The binder covers a patch of a protease inhibitor I42 family protein where aromatic side chains on the strands meet prolines, a loop tryptophan and a stretch of polar loop. Two of the binder's helices lie across this surface.

Target sequence: MRRFLCCCIAAFGLSPNCWADKVLTQLEHQKTVVLKPKESLTVKLPTNPSTGYLWFLESSDTQADTLQLTQDWKFIPRDKNQRQPIGDTTWRFTAKQAGEVTLRFIYRKPWQGPEIEPLDIREYRLVVSEQG

Starting design, an 88-residue minibinder: GLEEIKKRLAKLEALLKQIIEELEEDKLEFAIDKMRDHIKEVSQLPEELKKLAFNMFRKLIEALEKRFKGNPEAEKQIKKLAEFLNAQ

In silico complex, binder last:
């Protein structure tokens, strides 16, 4: 019976970050993520723009009835003291109606045409569900 | 297509302008070296694409000039980069 008292104290000290966006990074490639309607999602991908490479969102379905792009492309630098301007490129989405969306991000030089393969790809399967 | 490349170039331009606005002097030589490498690469593109990319680099060089205004050594390096672009 003593373990019940310890749990109450631990729960009281937790950070309230459970309301933060779900965050997807390069580590969640090909993972499935479940969202409820009105939940928000951030995609955060490491970027070194000095190489000429950027992440681009390659989905025409980002404005479908299921998932809305609410913040397009934003770069956040990590460490301005580095010689290379390394940081993260972010997108934000809000879930709308139940359904599935696959987001596809490509890492390429912007002047390269489709005959050149992207240097890297990140895909995420998103399932919007009215949780039962 | 050409419109998708224009959109992607606009994103790179915006990002590099953001970086340039806060660029410290000890990072300038590296930035110039990288821009010179990219200028060489894009100089080999078909004329329509080369024109678009060179326009972006011209605007980035202008951003560098603004960032380092009043620094004679930096201004000298940036002028050499501008001359390199014009020679391509």
């Amino acid at each position: 019976m003593r373990r019940f008292l310890c749990c109450c104290i631990a729960a009281f000290g937790l950070s309230p970050n459970c309301w933060a966006d779900k965050v997807l990074t390069q580590l969640e490639h090909q993972k499935t993520v479940v969202l409820k309607p009105k939940e928000s999602l951030t995609v955060k991908l490491p970027t070194n723009p000095s190489t000429g490479y950027l992440w681009f969102l390659e989905s025409s379905d980002t404005q479908a009835d299921t998932l809305q792009l609410t913040q397009d492309w934003k770069f956040i630098p990590r460490d301005k003291n580095q010689r290379q301007p390394i940081g993260d490129t972010t997108w934000r989405f809000t879930a709308k109606q139940a359904g599935e969306v696959t987001l596809r991000f490509i890492y390429r030089k912007p002047w390269q045409g489709p005959e050149i393969e992207p240097l890297d790809i990140r895909e995420y399967r998103l399932v919007v569900s009215e949780q039962g | 297509g050409l419109e998708e490349i224009k959109k992607r170039l606009a994103k790179l331009e915006a990002l590099l302008k953001q970086i340039i606005e806060e660029l410290e002097e000890d990072k300038l030589e590296f930035a110039i070296d990288k821009m010179r490498d990219h200028i060489k690469e894009v100089s080999q593109l078909p004329e329509e694409l080369k024109k678009l990319a060179f326009n972006m680099f011209r605007k980035l060089i202008e951003a560098l000039e603004k960032r380092f205004k009043g620094n004679p050594e930096a201004e000298k390096q940036i002028k050499k980069l501008a001359e390199f672009l014009n020679a391509q």

Every structure and outcome here is computed, and none has been confirmed by experiment. Each mutant is compared with the baseline, meaning the best design so far.

Q: In helix 2, the binder's Glu41 forms a salt bridge with the target's Lys109 and both packs against and hydrogen-bonds to Trp111. Is changing glutamate 41 to tryptophan likely to harm binding?

A: Yes, the predicted harm is large. The mutant has no reliable bound pose, perhaps because a bulky, neutral ring cannot replace the carboxylate's polar interactions.

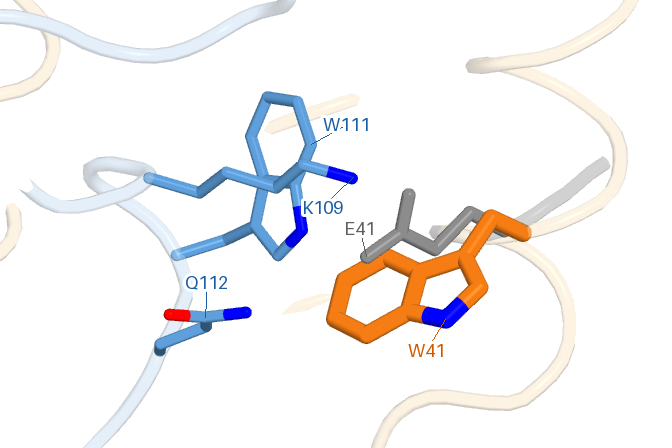
Glutamate 41 (gray) to tryptophan (orange), overlaid on the baseline pose, with the target's Lys109, Trp111 and Gln112 in blue. These views use one predicted model apiece and draw its polar contacts as dashes; the text counts only contacts that most of the models share.

Q: In helix 1, the binder's Leu16 only grazes the target's Pro49. Can we order leucine 16 to phenylalanine without expecting to lose binding?

A: Yes, binding is predicted to improve. Phenylalanine rests against Pro49, probably because its ring reaches farther, and the binder's Leu9 and Leu12 gain contact with the target's Trp111. This mutant becomes the baseline.

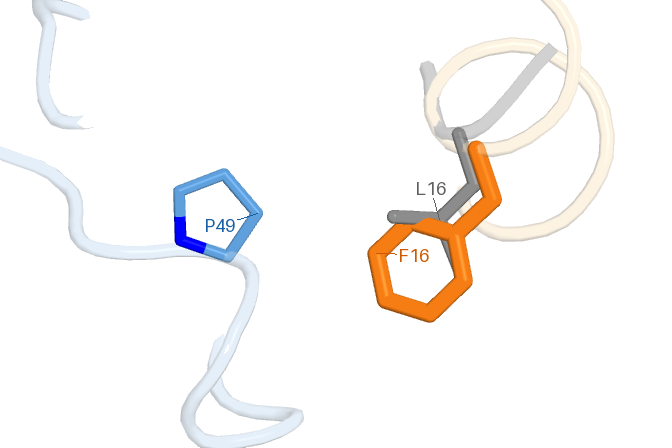
Leucine 16 to phenylalanine, beside the target's Pro49.

Q: We need a binder at least as good as the baseline. Its His38, in helix 2, hydrogen-bonds to the target's Ser50 backbone and touches Thr51 and Trp111. Does histidine 38 to glutamine clear that bar?

A: Yes, it is a predicted match, so the baseline stays. Glutamine keeps only the Trp111 contact. A hydrogen bond gained between the binder's Gln18 and the target's Phe75 backbone may compensate.

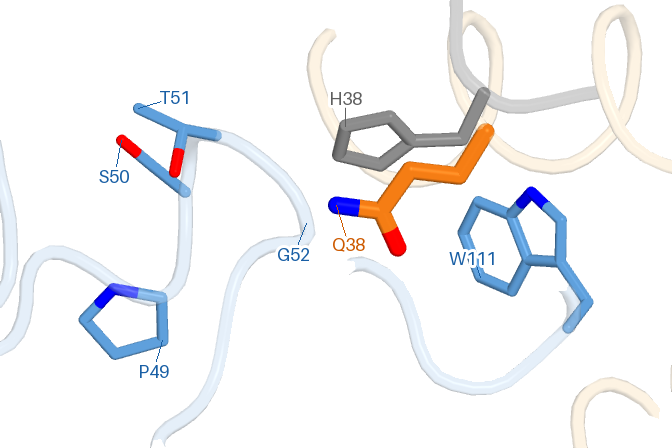
Histidine 38 to glutamine, near the target's Ser50, Thr51 and Trp111.

Q: With those same histidine contacts at stake, is histidine 38 to threonine likely to be harmful?

A: No, it is predicted to be neutral. Threonine also keeps only the target's Trp111, and the binder's Gln18 gains the same bond. The histidine's hydrogen bond appears dispensable.

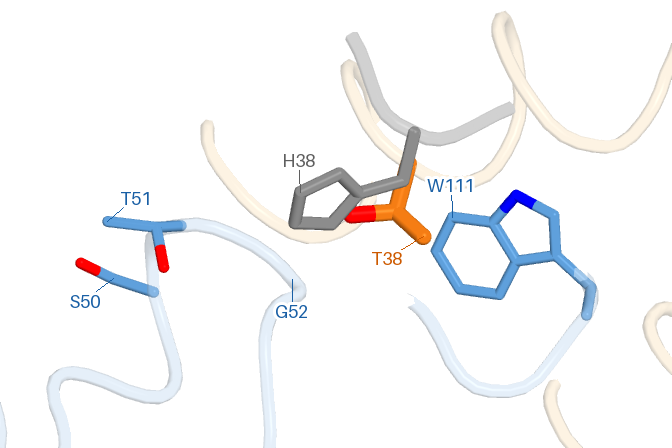
Histidine 38 to threonine, near the target's Ser50, Thr51 and Trp111.

Q: The binder's Leu12, in helix 1, sits against the target's Leu54, Pro110 and Trp111. Can we safely order leucine 12 to alanine?

A: No, predicted binding drops sharply, and no dependable pose emerges. A lone methyl group probably leaves a hollow among these nonpolar side chains.

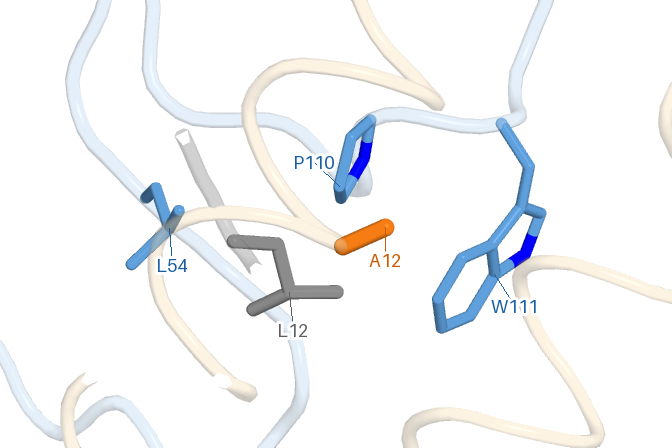
Leucine 12 to alanine, overlaid on the baseline pose by the target's Leu54, Pro110 and Trp111.

Q: One turn along, the binder's Leu15 touches the target's Pro49, Trp73 and Phe75. Does leucine 15 to phenylalanine measure up to the baseline?

A: No, it is predicted to fall short. The ring keeps those partners and adds Leu54, but the binder's Ile19 trades the target's Pro85 for Phe75. The extra bulk may disturb neighboring packing.

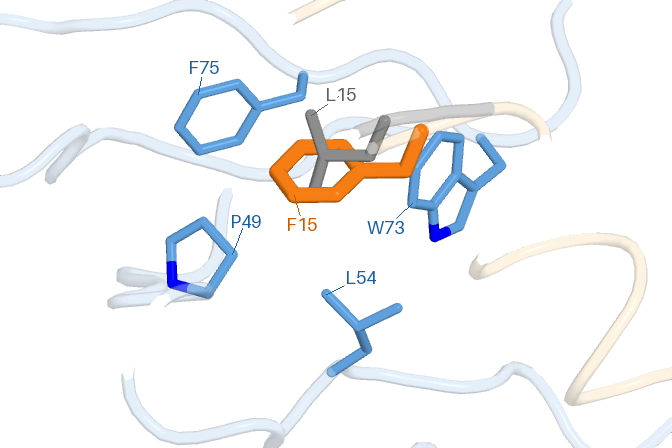
Leucine 15 to phenylalanine, among the target's Pro49, Leu54, Trp73 and Phe75.

Q: Recall that the binder's Glu41 bonds to the target's Lys109 and Trp111. Is glutamate 41 to tyrosine likely to hurt binding?

A: Yes, it is predicted to hurt badly, leaving the binder's placement uncertain. Tyrosine can hydrogen-bond, but its uncharged hydroxyl is presumably a poor substitute beside the lysine.

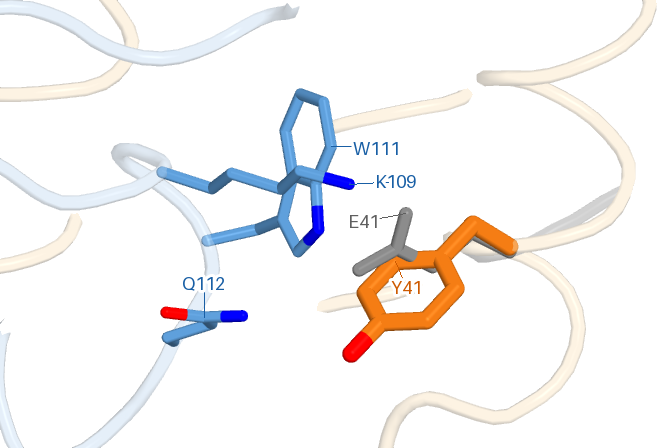
Glutamate 41 to tyrosine, overlaid on the baseline pose by the target's Lys109, Trp111 and Gln112.

Q: The binder's Phe30, in helix 2, lies against the target's Ser50, Arg83 and Gln84. Can we order phenylalanine 30 to tyrosine without worry?

A: Yes, binding is expected to hold steady. Tyrosine keeps the packing and adds a hydrogen bond to Ser50, which may merely replace one to water. The baseline keeps phenylalanine.

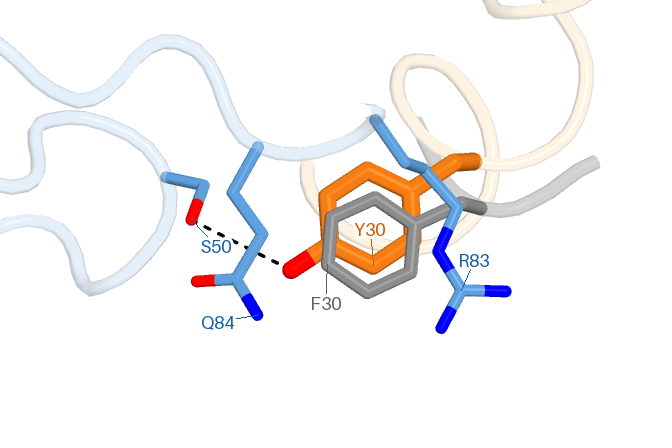
Phenylalanine 30 to tyrosine, with the target's Ser50, Arg83 and Gln84.

Q: Besides bonding to them, the binder's Glu41 packs against the target's Lys109 and Trp111. Is the glutamate 41 to phenylalanine mutant at least as good as the baseline?

A: No, it falls far short in the prediction, with no trustworthy pose. Whatever packing the ring offers apparently cannot repay the loss of the salt bridge and hydrogen bond.

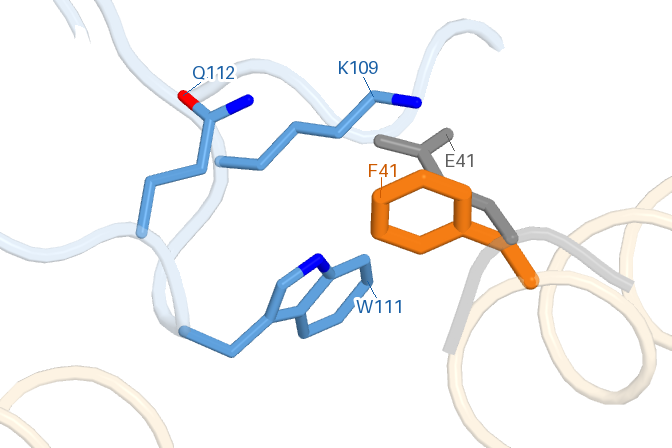
Glutamate 41 to phenylalanine, near the target's Lys109, Trp111 and Gln112.

Q: Is glutamate 41 to histidine, a smaller and polar ring facing the same target residues, likely to be harmful?

A: Yes, the computed loss is again large, and the pose is unresolved. Histidine lacks the negative charge that probably suits the target's Lys109.

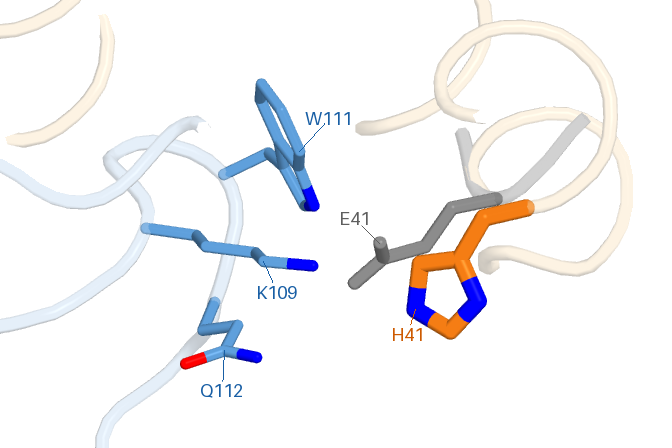
Glutamate 41 to histidine, overlaid on the baseline pose by the target's Lys109, Trp111 and Gln112.

Q: Glutamate 41 to asparagine puts an amide in place of the acid that holds the target's Lys109 and Trp111. Is it safe to order?

A: No, predicted binding falls steeply. Asparagine scarcely reaches either partner, and the binder's Leu9 and Leu12 lose Trp111 too. Since a small residue also fares poorly, the position probably needs glutamate's charge, its reach, or both.

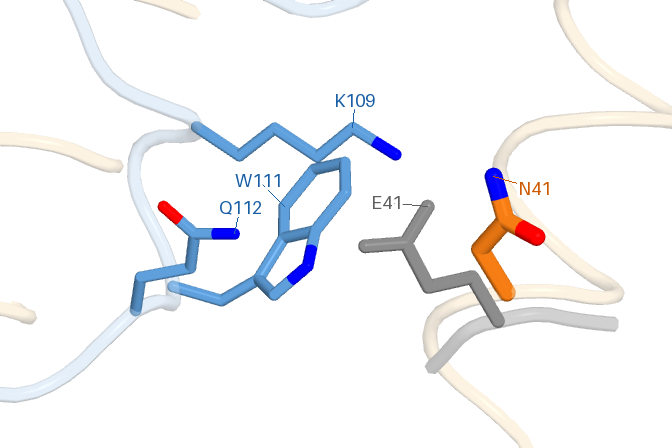
Glutamate 41 to asparagine, near the target's Lys109, Trp111 and Gln112.

Q: The binder's Lys27, in helix 2, leans on Gln82 and Arg83 in a target loop. Does lysine 27 to asparagine meet the baseline's standard?

A: Yes, it is predicted to match the baseline, which stays as it is. Asparagine retains only Arg83, suggesting that the lysine's length and charge add little.

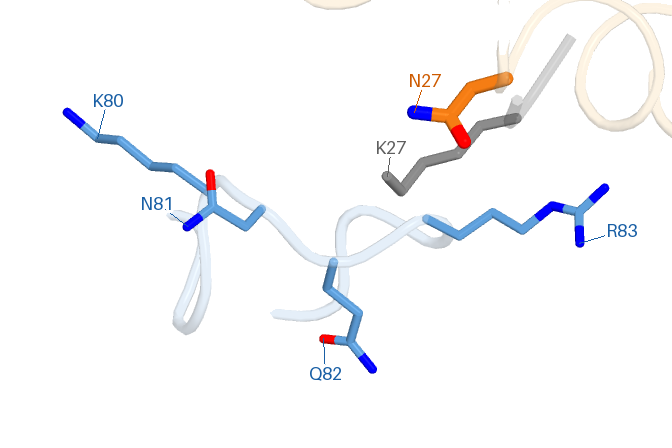
Lysine 27 to asparagine, beside the target's Lys80, Asn81, Gln82 and Arg83.

Q: The binder's Arg8, in helix 1, contacts the target's Phe56 and Pro110 and lies near Arg108, another positive charge. Is arginine 8 to methionine likely to harm binding?

A: Yes, harm is predicted. Methionine removes the like-charge pairing, keeps both partners and also touches Arg108, so the contacts do not explain the loss.

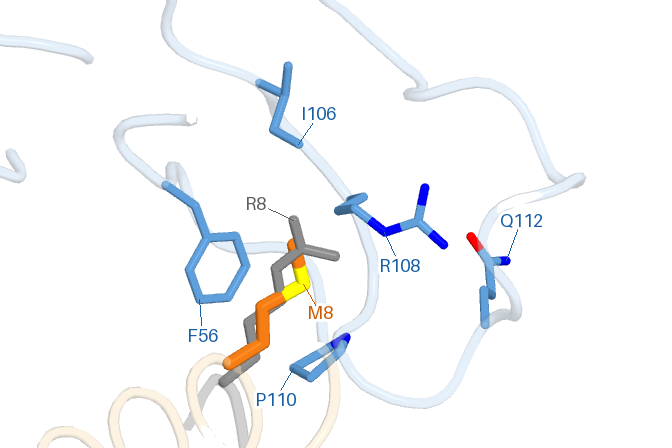
Arginine 8 to methionine, with the target's Phe56, Arg108 and Pro110.

Q: Leu45, in a binder loop, rests on the target's Trp111. Can we order leucine 45 to methionine and expect to keep our binding?

A: No, modelled binding drops. Methionine still touches Trp111, so the contacts offer no clear cause, though its flexible chain may cost more to hold in place.

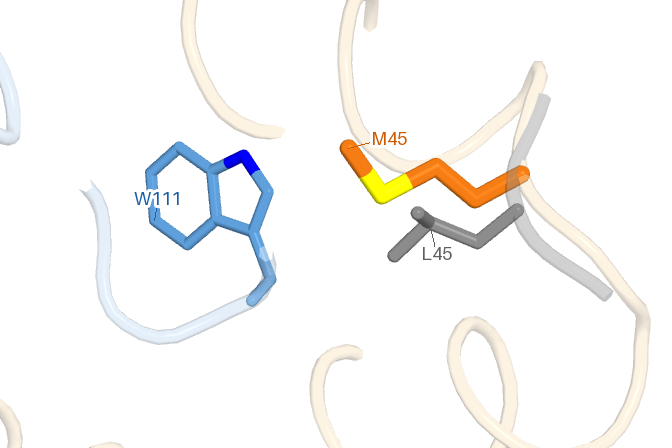
Leucine 45 to methionine, beside the target's Trp111.

Q: The binder's Leu9, in helix 1, meets the target's Pro110 and Trp111. Does leucine 9 to valine clear the bar the baseline sets?

A: No, the prediction puts it below. Valine keeps Pro110 but loses Trp111, probably for lack of reach. The binder's Ile5 picks up that tryptophan, apparently without making up the difference.

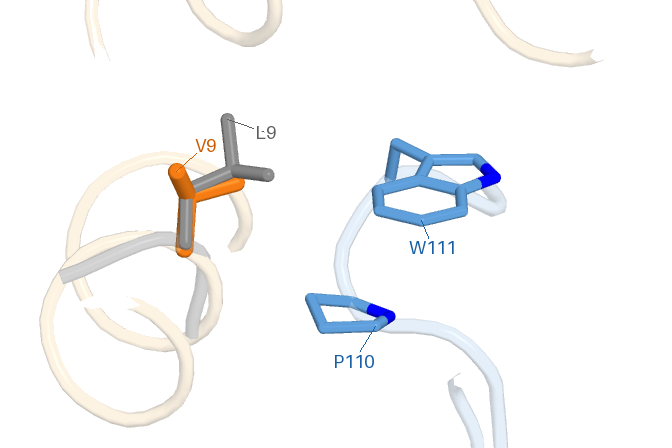
Leucine 9 to valine, with the target's Pro110 and Trp111.

Q: Return to the binder's Leu15, among the target's Pro49, Trp73 and Phe75. Is leucine 15 to tryptophan likely to be harmful?

A: Yes, a large loss is predicted. Tryptophan keeps those partners, but the binder's Lys11, Phe16 and Ile19 lose the target's Trp73, Pro49 and Pro85, respectively. Alongside the phenylalanine result, this suggests crowding that worsens with ring size.

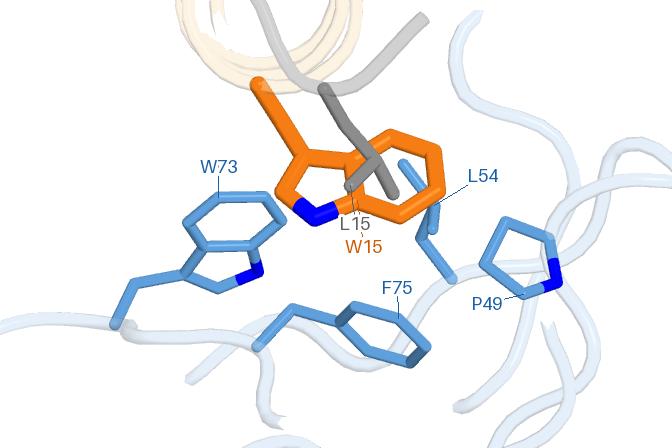
Leucine 15 to tryptophan, among the target's Pro49, Leu54, Trp73 and Phe75.

Q: The binder's Lys34, in helix 2, just brushes the target's Ser50. Can we order lysine 34 to glutamine without concern?

A: Yes, predicted binding holds, and the baseline is unchanged. Glutamine only skims Ser50 and Thr51, so neither side chain seems to contribute much.

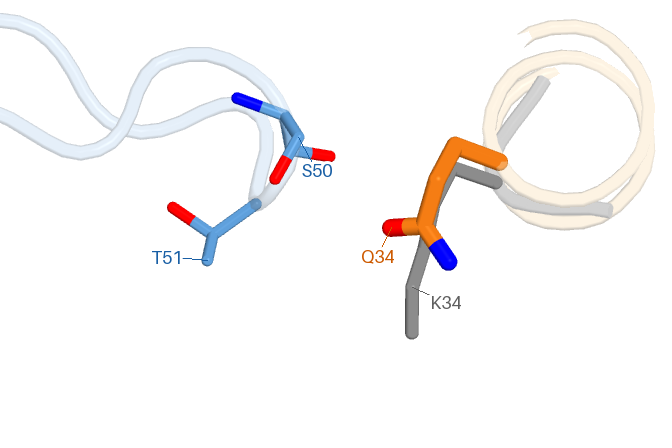
Lysine 34 to glutamine, near the target's Ser50 and Thr51.

Q: The binder's Lys11, in helix 1, lies against the target's Phe56 and Trp73 and forms a salt bridge with Asp72. Is lysine 11 to histidine at least as good as the baseline?

A: Yes, it is predicted to surpass it by far, and it becomes the new baseline. Histidine gives up the salt bridge but keeps both aromatic partners. The binder's Ala14 now touches Trp73, while its Gln18 packs against the target's Phe75 and hydrogen-bonds to that residue's backbone. A shorter, largely neutral side chain may let the helix settle better.

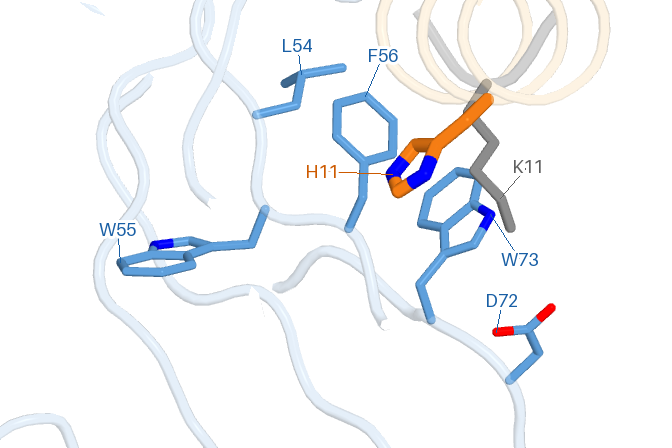
Lysine 11 to histidine, with the target's Phe56, Asp72 and Trp73.

Q: With the binder's His11 now against the target's Phe56 and Trp73, is histidine 11 to glutamine likely to do harm?

A: No, the prediction is neutral, and histidine stays. Glutamine keeps both contacts and hydrogen-bonds to the target's Trp55 backbone, so a ring seems unnecessary here.

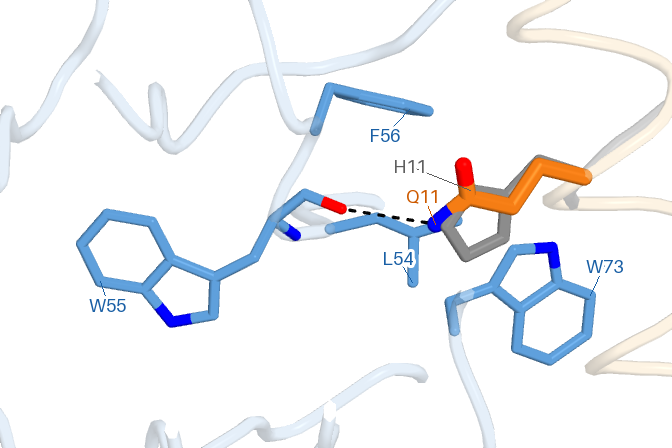
Histidine 11 to glutamine, with the target's Trp55, Phe56 and Trp73.

The best design carries leucine 16 to phenylalanine and lysine 11 to histidine. Its interface is confidently modelled, and it is predicted to bind far better than the starting design.

Final sequence: GLEEIKKRLAHLEALFKQIIEELEEDKLEFAIDKMRDHIKEVSQLPEELKKLAFNMFRKLIEALEKRFKGNPEAEKQIKKLAEFLNAQ

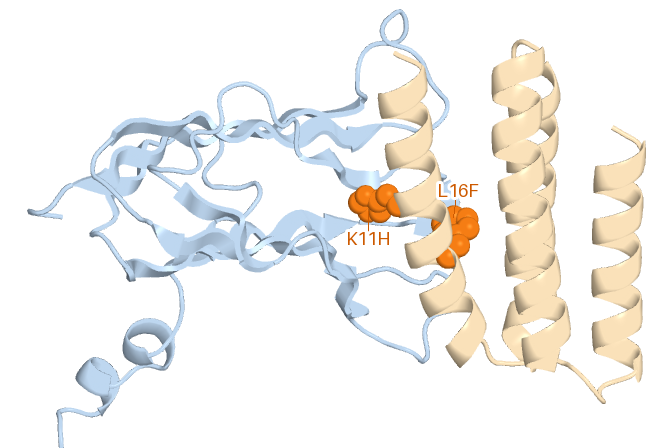
The final complex, with the target pale blue, the binder pale orange and the side chains that differ from the start as orange spheres.

So what does this target want? Around its Lys109, Pro110 and Trp111, the predictions favor glutamate at binder position 41 and leucines at 9, 12 and 45. Along its aromatic strands and Pro49, they favor arginine at binder position 8, histidine or glutamine at 11, leucine at 15 and phenylalanine at 16. Binder positions 27, 30, 34 and 38 tolerate the changes tried, with no clear gain.

The predictions argue against rings or asparagine at binder position 41, shorter side chains at 9 and 12, large rings at 15, and methionine at 8 or 45. They also favor judging each salt bridge in its setting: every mutant lacking the one at position 41 suffers badly, while the best design does without the one at 11.